Side-chain swaps in a minibinder for 7-cyano-7-deazaguanine reductase

The starting design was an 82-residue minibinder that lay along an exposed strand edge of its target, an NADPH-dependent 7-cyano-7-deazaguanine reductase from Deltaproteobacteria. All structures were modelled, so every effect on binding is a prediction rather than a measurement.

Target sequence: MANDLPEKHGTKLIAEAKLEPIEFKYQDPPSLIYFTCPEGTSLCPRSGFPDFWTAHIWYVPQKYLVELKSLKIYINKFRNESHYHEELAHLILRDLVEVLRPHYLKIVMDYTRRGNIQTDVIVERFEPSYQGPRAPEWKVRYDFR

Starting design: GRTLEIELTRDEERNIAIVDETQTERLGPNEIEIAKIRVVIDLSEFPPDVSSETLLETARERALANGQGSIFYADSIRVIIH

The predicted pose of the binder on its target:
Amino acid sequence: MANDLPEKHGTKLIAEAKLEPIEFKYQDPPSLIYFTCPEGTSLCPRSGFPDFWTAHIWYVPQKYLVELKSLKIYINKFRNESHYHEELAHLILRDLVEVLRPHYLKIVMDYTRRGNIQTDVIVERFEPSYQGPRAPEWKVRYDFR
Amino acid sequence: GRTLEIELTRDEERNIAIVDETQTERLGPNEIEIAKIRVVIDLSEFPPDVSSETLLETARERALANGQGSIFYADSIRVIIH
Repeated sequence: MANDLPEKHGTKLIAEAKLEPIEFKYQDPPSLIYFTCPEGTSLCPRSGFPDFWTAHIWYVPQKYLVELKSLKIYINKFRNESHYHEELAHLILRDLVEVLRPHYLKIVMDYTRRGNIQTDVIVERFEPSYQGPRAPEWKVRYDFR
Repeated sequence: GRTLEIELTRDEERNIAIVDETQTERLGPNEIEIAKIRVVIDLSEFPPDVSSETLLETARERALANGQGSIFYADSIRVIIH
């Protein structure tokens, strides 16, 4: 009858990987915050092989910033999940909006070129009547050798 | 709504076809998704007189195999062949 403290490592950390907000004290003037998560990976639903990507994230916080260590852990959990390219972009958008409730959020999923295919997925969301700063237009990289 | 724009360009010097697909979906008054996919096709894989329709179908099949989600419907589709 062993009913208690299991030895846990990766499984518990993955199950508890959650985005964490930090109270933001400098709300005026609005700030456009930009960061990148350059070592993203997830599984292709059709082939099972890994996709590699950089997430570019711009947001204008309202009450909360995202705590960056929690964001790193959150991004790493996708390595074990199967997602179509468009699906993953929306999932990350939804999760960030739920935790941060920002005035503005834009995400570009910049998928590493594979098999002569370049894919960028851009999702952008803003409050009604939003008039503050916005991310620059995303330029698709067309460098085919 | 959802729109789909597909553009085919042949580069005879490099013997390739470039197919660019842009999917735009407005998910609500304040939320938009844009997916941009470029497929480069080596024309040596095909007869010299391969049709544009065959190249477009090939590009779509390869994008789906690469992990692009399917588009089941669009409110508008525009195809541009250069």

The binder's third strand and the loop before it, from Asn30 to Val40, ran antiparallel to target residues Asn116 to Phe126, joined by backbone hydrogen bonds. Binder residues 64 to 69 reached the target's Arg46, Arg114, His85 and Glu86. Each mutant was made from and compared with the current lead, initially this design. Swaps always refer to the binder.

The first mutant, D20I, replaced a second-strand aspartate that only grazed target Tyr142. Predicted binding was essentially unchanged. The isoleucine found no steady partner, suggesting that this position lay too far out for a hydrophobic group to help.

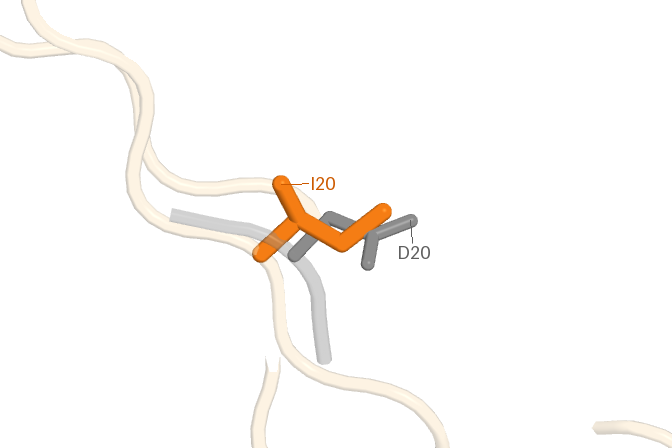
D20I, with no target residue near enough to draw; close-ups show old side chains in gray, new ones in orange and target residues in blue. Throughout, dashed lines are the polar contacts of just the one model drawn; the text goes by what most predictions agree on, which may be fewer bonds.

I32A shortened a residue whose backbone was hydrogen-bonded to target Glu124. The swap was computed to be neutral. Ala32 bonded to and rested against target Phe126 instead, so the pairing apparently did not need a large side chain here.

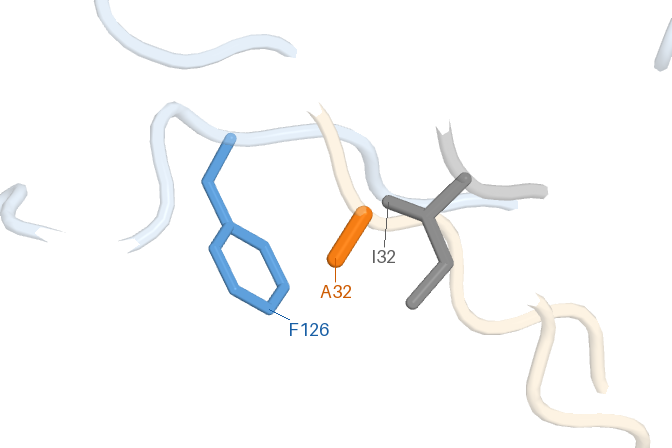
I32A beside target Phe126.

N30Q+I37W enlarged Asn30, which touched target Phe126 and Pro128, and Ile37, which lay against target Thr119. The mutant underperformed in silico. It could not be placed reliably on the target; tryptophan may have crowded the paired strands, but neither swap was tested alone.

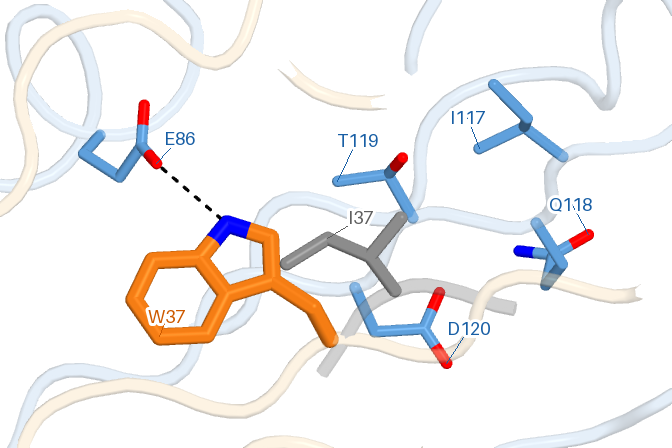
I37W with target Glu86 and Ile117 to Asp120.

I32H+G67A+G69F changed Ile32 and two glycines, whose backbones bonded to target His85 and Glu86, respectively. The modelled interface was no better or worse. His32 met target Phe126 and Pro128, and Phe69 kept its backbone bond while leaning on Glu86. Ala67 lost the His85 bond and binder Asn66 released target Arg114, so gains and losses may have cancelled.

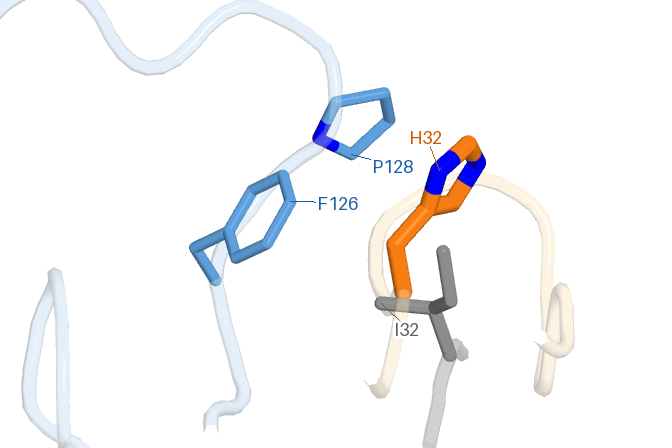
I32H near target Phe126 and Pro128.

In E31K+I32Y, Ile32 became aromatic and the charge was reversed at Glu31, which had lain against target Leu93 and Arg125. The pair performed like the current lead in silico. Tyr32 reached target Phe126 and Pro128, while Lys31 sat near the like-charged Arg125, possibly offsetting that packing.

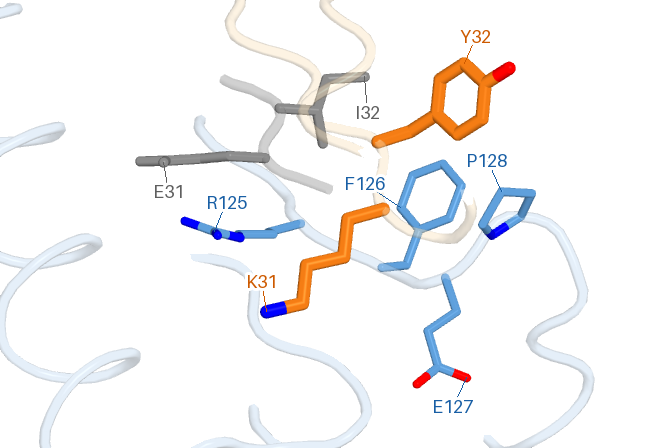
E31K+I32Y with target Arg125 to Pro128.

R26E+E33L+N66A altered Arg26, which had no steady partner, Glu33, which touched target Val123, and Asn66, which bonded to target Arg114 and contacted Ile117. No net change in binding was predicted, although the pose shifted. Leu33 spread across target Glu86, Val121 and Val123. Any benefit may have been cancelled as Ala66 let go of Arg114 and nearby backbone bonds to target Arg46 and His85 disappeared.

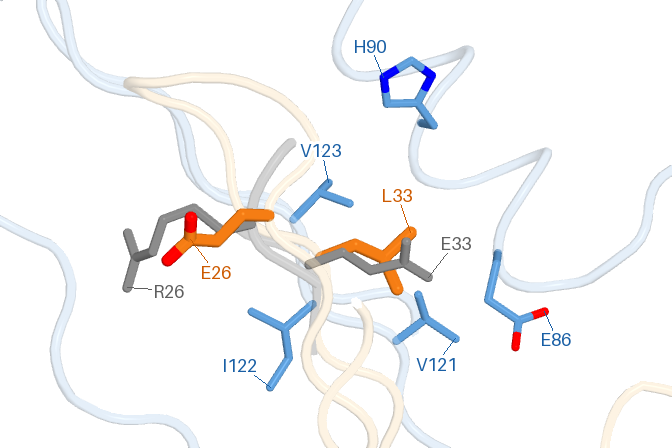
R26E+E33L, with target Glu86, His90 and Val121 to Val123.

L27R+G67D put charges at Leu27, which brushed target His90, and Gly67, the backbone partner of target His85. This too was computed to be neutral. Arg27 remained peripheral, while Asp67 exchanged the His85 bond for a salt bridge to target Arg46, perhaps an even trade.

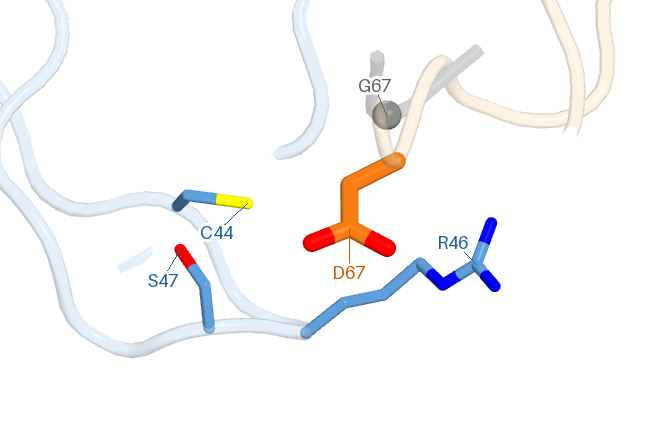
G67D near target Cys44, Arg46 and Ser47.

E33D+V40I shortened the glutamate beside target Val123 and enlarged Val40, which paired with target Asn116 and touched Phe144. The swaps were predicted to weaken binding. No dependable pose emerged, leaving the cause uncertain, although a short, charged aspartate would plausibly suit the valine surface poorly.

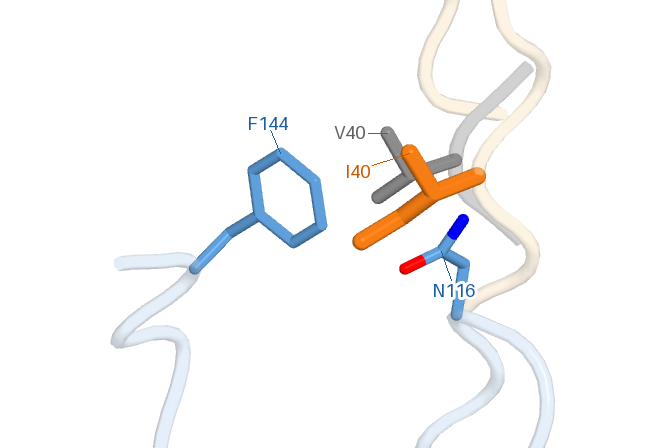
V40I, laid onto the earlier design's pose, with target Asn116 and Phe144.

E33F alone replaced the same glutamate next to target Val123. This mutant outperformed the starting design in silico and became the current lead. Phe33 contacted Val121 and Val123 on the target's strand and Glu86 and His90 on its helix. The ring probably covered this partly nonpolar patch better than a carboxylate, which is costly to bury and could repel Glu86.

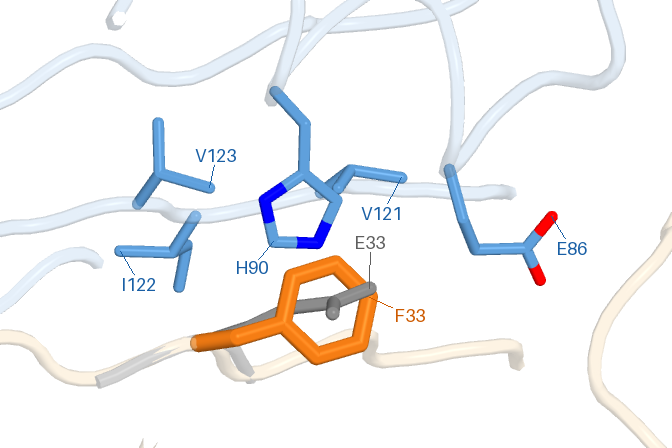
E33F among target Glu86, His90 and Val121 to Val123.

I34Q+R38K changed Ile34, which paired with and touched target Ile122, and Arg38, which paired with target Gln118 and lay against Tyr142 and Phe144. The modelled interface held level. Both backbone bonds survived, Gln34 still touched Ile122, and Lys38 kept Tyr142 but not Phe144. Retaining the strand pairing may have mattered more than these side chains.

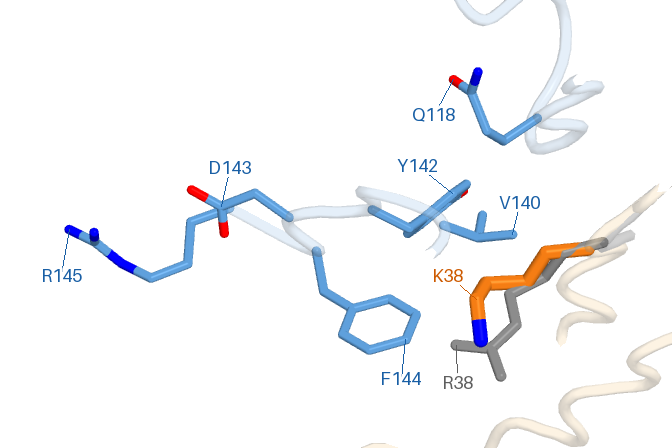
R38K with target Gln118, Val140, Tyr142 and Phe144.

A35K+K36I replaced Ala35, which scarcely reached target Glu86, Asp120 and Val121, and Lys36, which paired with Asp120 and touched target Ile122 and Val140. The pair was predicted to stabilize the complex and was carried forward. Lys35 formed a salt bridge with Glu86, while Ile36 kept the backbone bond and the Val140 contact. Charge complementarity and a strand-favoring isoleucine could both have helped, despite lost hydrogen bonds from binder Asn66 and Gly69.

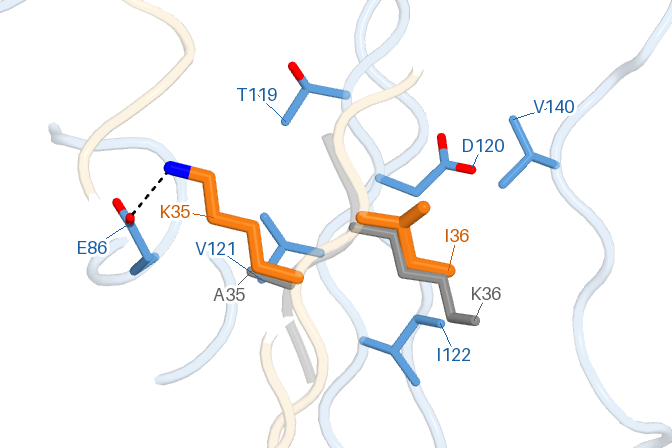
A35K+K36I with target Glu86, Asp120, Val121, Ile122 and Val140.

K35Q+I36Q+I37A removed the lysine bridging to target Glu86, the isoleucine against target Val140, and Ile37, now only loosely touching target Ile117 to Thr119. The modelled interface deteriorated sharply. Gln35 still contacted Glu86 but made no salt bridge, Gln36 kept its predecessor's contacts, and Ala37 remained marginal. The lost charge pair probably contributed, and removing two β-branched residues may also have made the strand less stable.

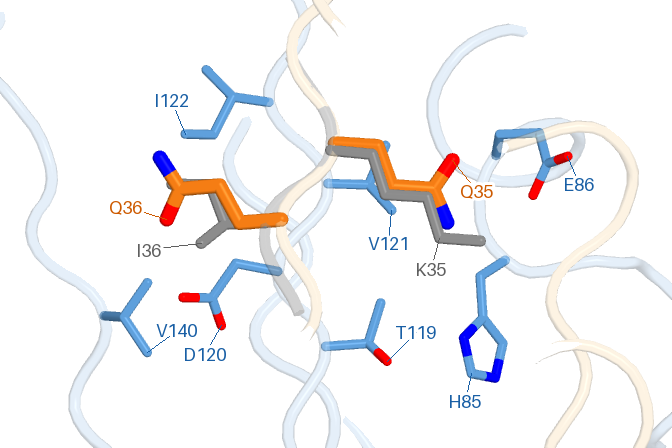
K35Q+I36Q with target Glu86, Asp120, Val121 and Val140.

L27A+E31K+F33L changed Leu27 at the edge of target His90, Glu31, by now salt-bridged to target Arg125, and Phe33, which covered target Glu86, His90 and Val121. The combination was computed to be unfavorable. Ala27 stayed peripheral, Lys31 bonded to His90 and touched target Leu93, and Leu33 met only Val123. Losing the salt bridge along with coverage at position 33 was a plausible cause, since E31K had been tolerated in a design without that bridge.

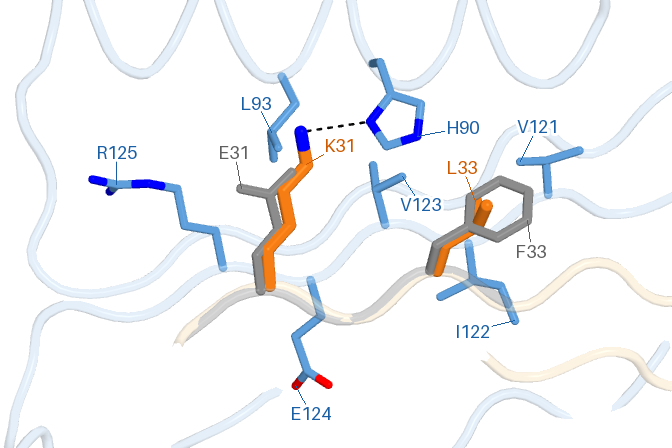
E31K+F33L with target His90, Leu93, Val123 and Arg125.

N30G+A63V+N66D altered Asn30, against target Phe126 and Pro128, and the helix residues Ala63 and Asn66, which respectively skimmed and rested on target Ile117. The mutant was predicted to strengthen binding and became the current lead. Gly30 kept only its backbone bond to Phe126, while Val63 and Asp66 touched Ile117 much as before. Binder Ile16, Ile32 and Gln68 gained contacts with target Tyr142, Phe126 and His85, respectively, but the Glu31 salt bridge was lost. Glycine may have eased the turn into the strand, though the contacts singled out no swap.

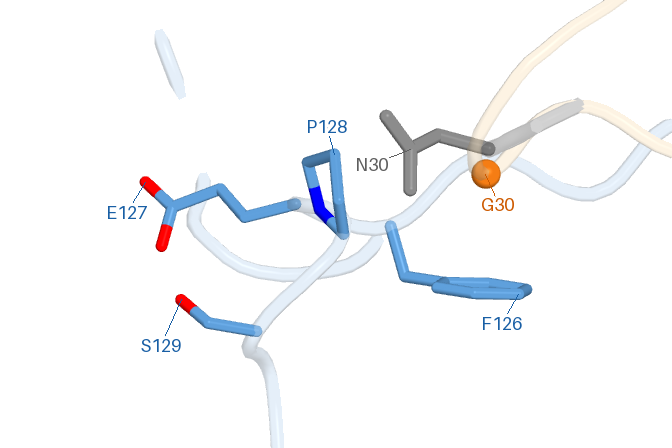
N30G beside target Phe126 to Ser129.

E25V+I32V+F33L replaced Glu25, which lacked a steady partner, Ile32, now against target Phe126, and Phe33, on target Glu86, His90 and Val121. Predicted binding stayed about the same. Val25 remained free, Val32 lost Phe126 but kept its bond to target Glu124, and Leu33 covered Glu86, Val121 and Val123. Binder Leu27 and Glu31 took up His90, perhaps compensating for the missing ring.

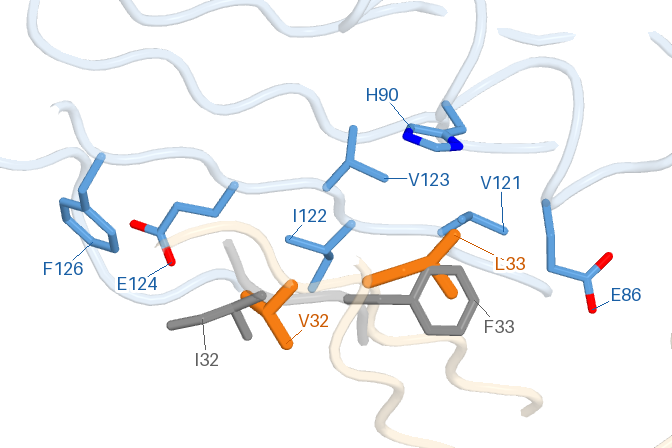
I32V+F33L with target Glu86, His90, Val121 to Glu124 and Phe126.

G30N+K35A+I36K restored the starting residues at Gly30, paired with target Phe126, Lys35, bridged to target Glu86, and Ile36, against target Val140. It underperformed the current lead in silico. Asn30 regained its packing, and Lys36 reached target Ile122 and the backbone of Trp138, but Ala35 lost Glu86. The added contacts apparently did not repay the loss of the salt bridge, the glycine or the isoleucine, whose effects were not separated.

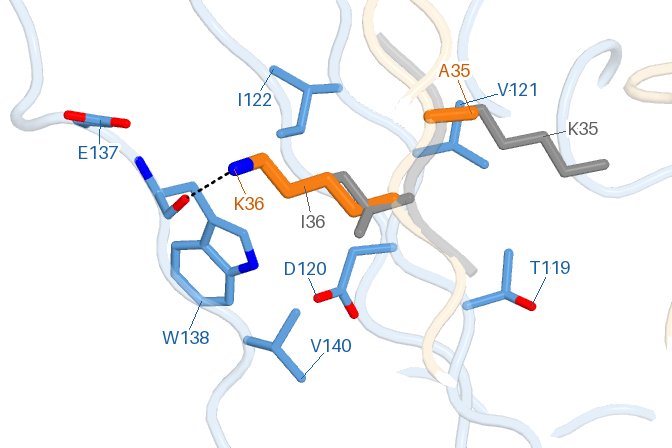
K35A+I36K with target Asp120, Val121, Ile122, Trp138 and Val140.

Y73K changed a loop tyrosine with no lasting target contact. The swap was computed to make little difference. Lys73 likewise found no partner, as might be expected away from the interface.

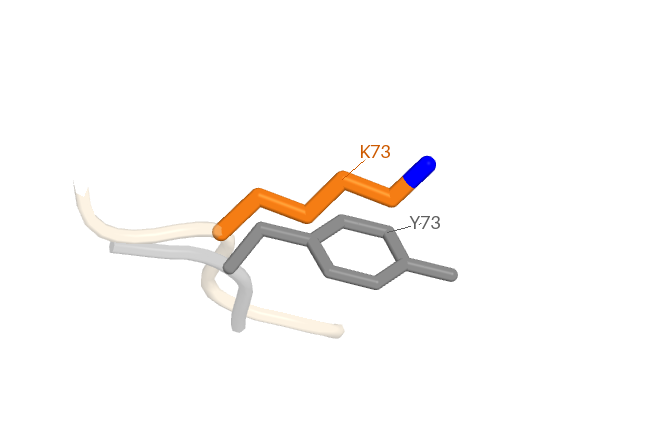
Y73K, with no target residue near enough to draw.

E5V+E21H+F33L replaced two strand glutamates without steady partners, together with the phenylalanine on target Glu86, His90 and Val121. The modelled interface improved, and the swaps were kept. Leu33 covered Glu86, Val121 and Val123, binder Leu27 and Glu31 engaged His90, and Glu31 also touched target Leu93. Val5 and His21 made no steady contact. Because similar packing around Leu33 had accompanied a neutral result, the contacts did not explain the gain; altered charge or fold stability may have contributed.

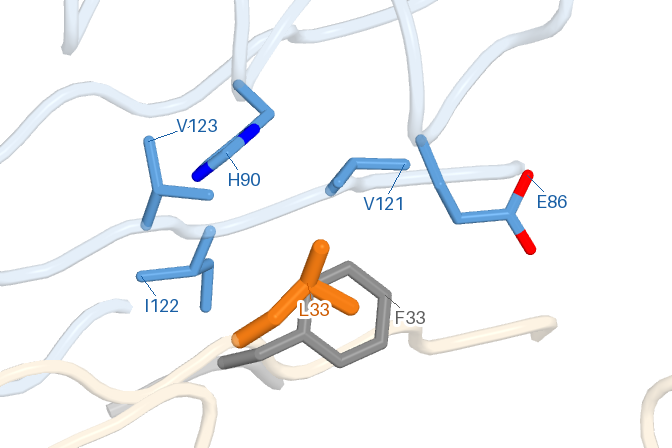
F33L with target Glu86, His90 and Val121 to Val123.

This mutant was the best overall and outperformed the starting design in silico by a wide margin. It carried E5V+E21H+N30G+E33L+A35K+K36I+A63V+N66D. In its confidently modelled interface, binder Glu31, Lys35 and Asp66 formed salt bridges with target Arg125, Glu86 and Arg114, respectively.

Final design: GRTLVIELTRDEERNIAIVDHTQTERLGPGEILIKIIRVVIDLSEFPPDVSSETLLETARERVLADGQGSIFYADSIRVIIH

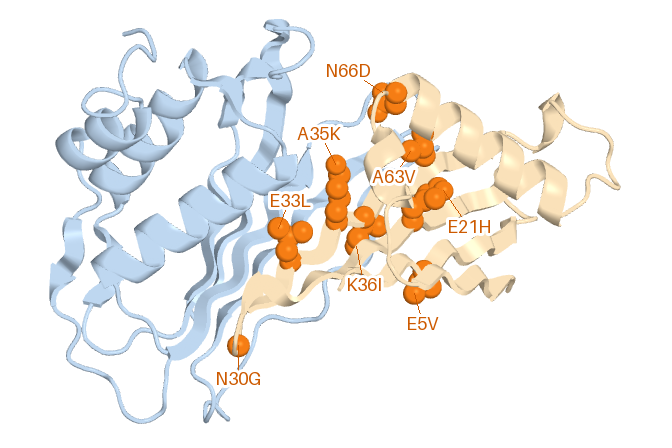
The whole final complex, with the target in pale blue, the binder in pale orange and side chains differing from the start as orange spheres.

For this target, the predictions favor a binder whose even-numbered residues from 30 to 40 pair through their backbones with target Asn116 to Phe126. They favor a sizeable hydrophobic side chain at binder position 33, either phenylalanine or leucine depending on its surroundings, over target Val121 and Val123. They also favor lysine at 35 facing target Glu86, together with isoleucine at 36 against target Val140. Glutamate at 31 and aspartate at 66 suit the target's flanking arginines, and glycine suits position 30, although none was tested alone. Position 32 tolerated varied side chains, and the lone swaps at 20 and 73 changed little.

The predictions argue against giving up the Lys35 and Ile36 pair. More tentatively, since each came with other swaps, they disfavor aspartate at 33, tryptophan or alanine at 37, and lysine at 31 where it displaces a salt bridge to target Arg125.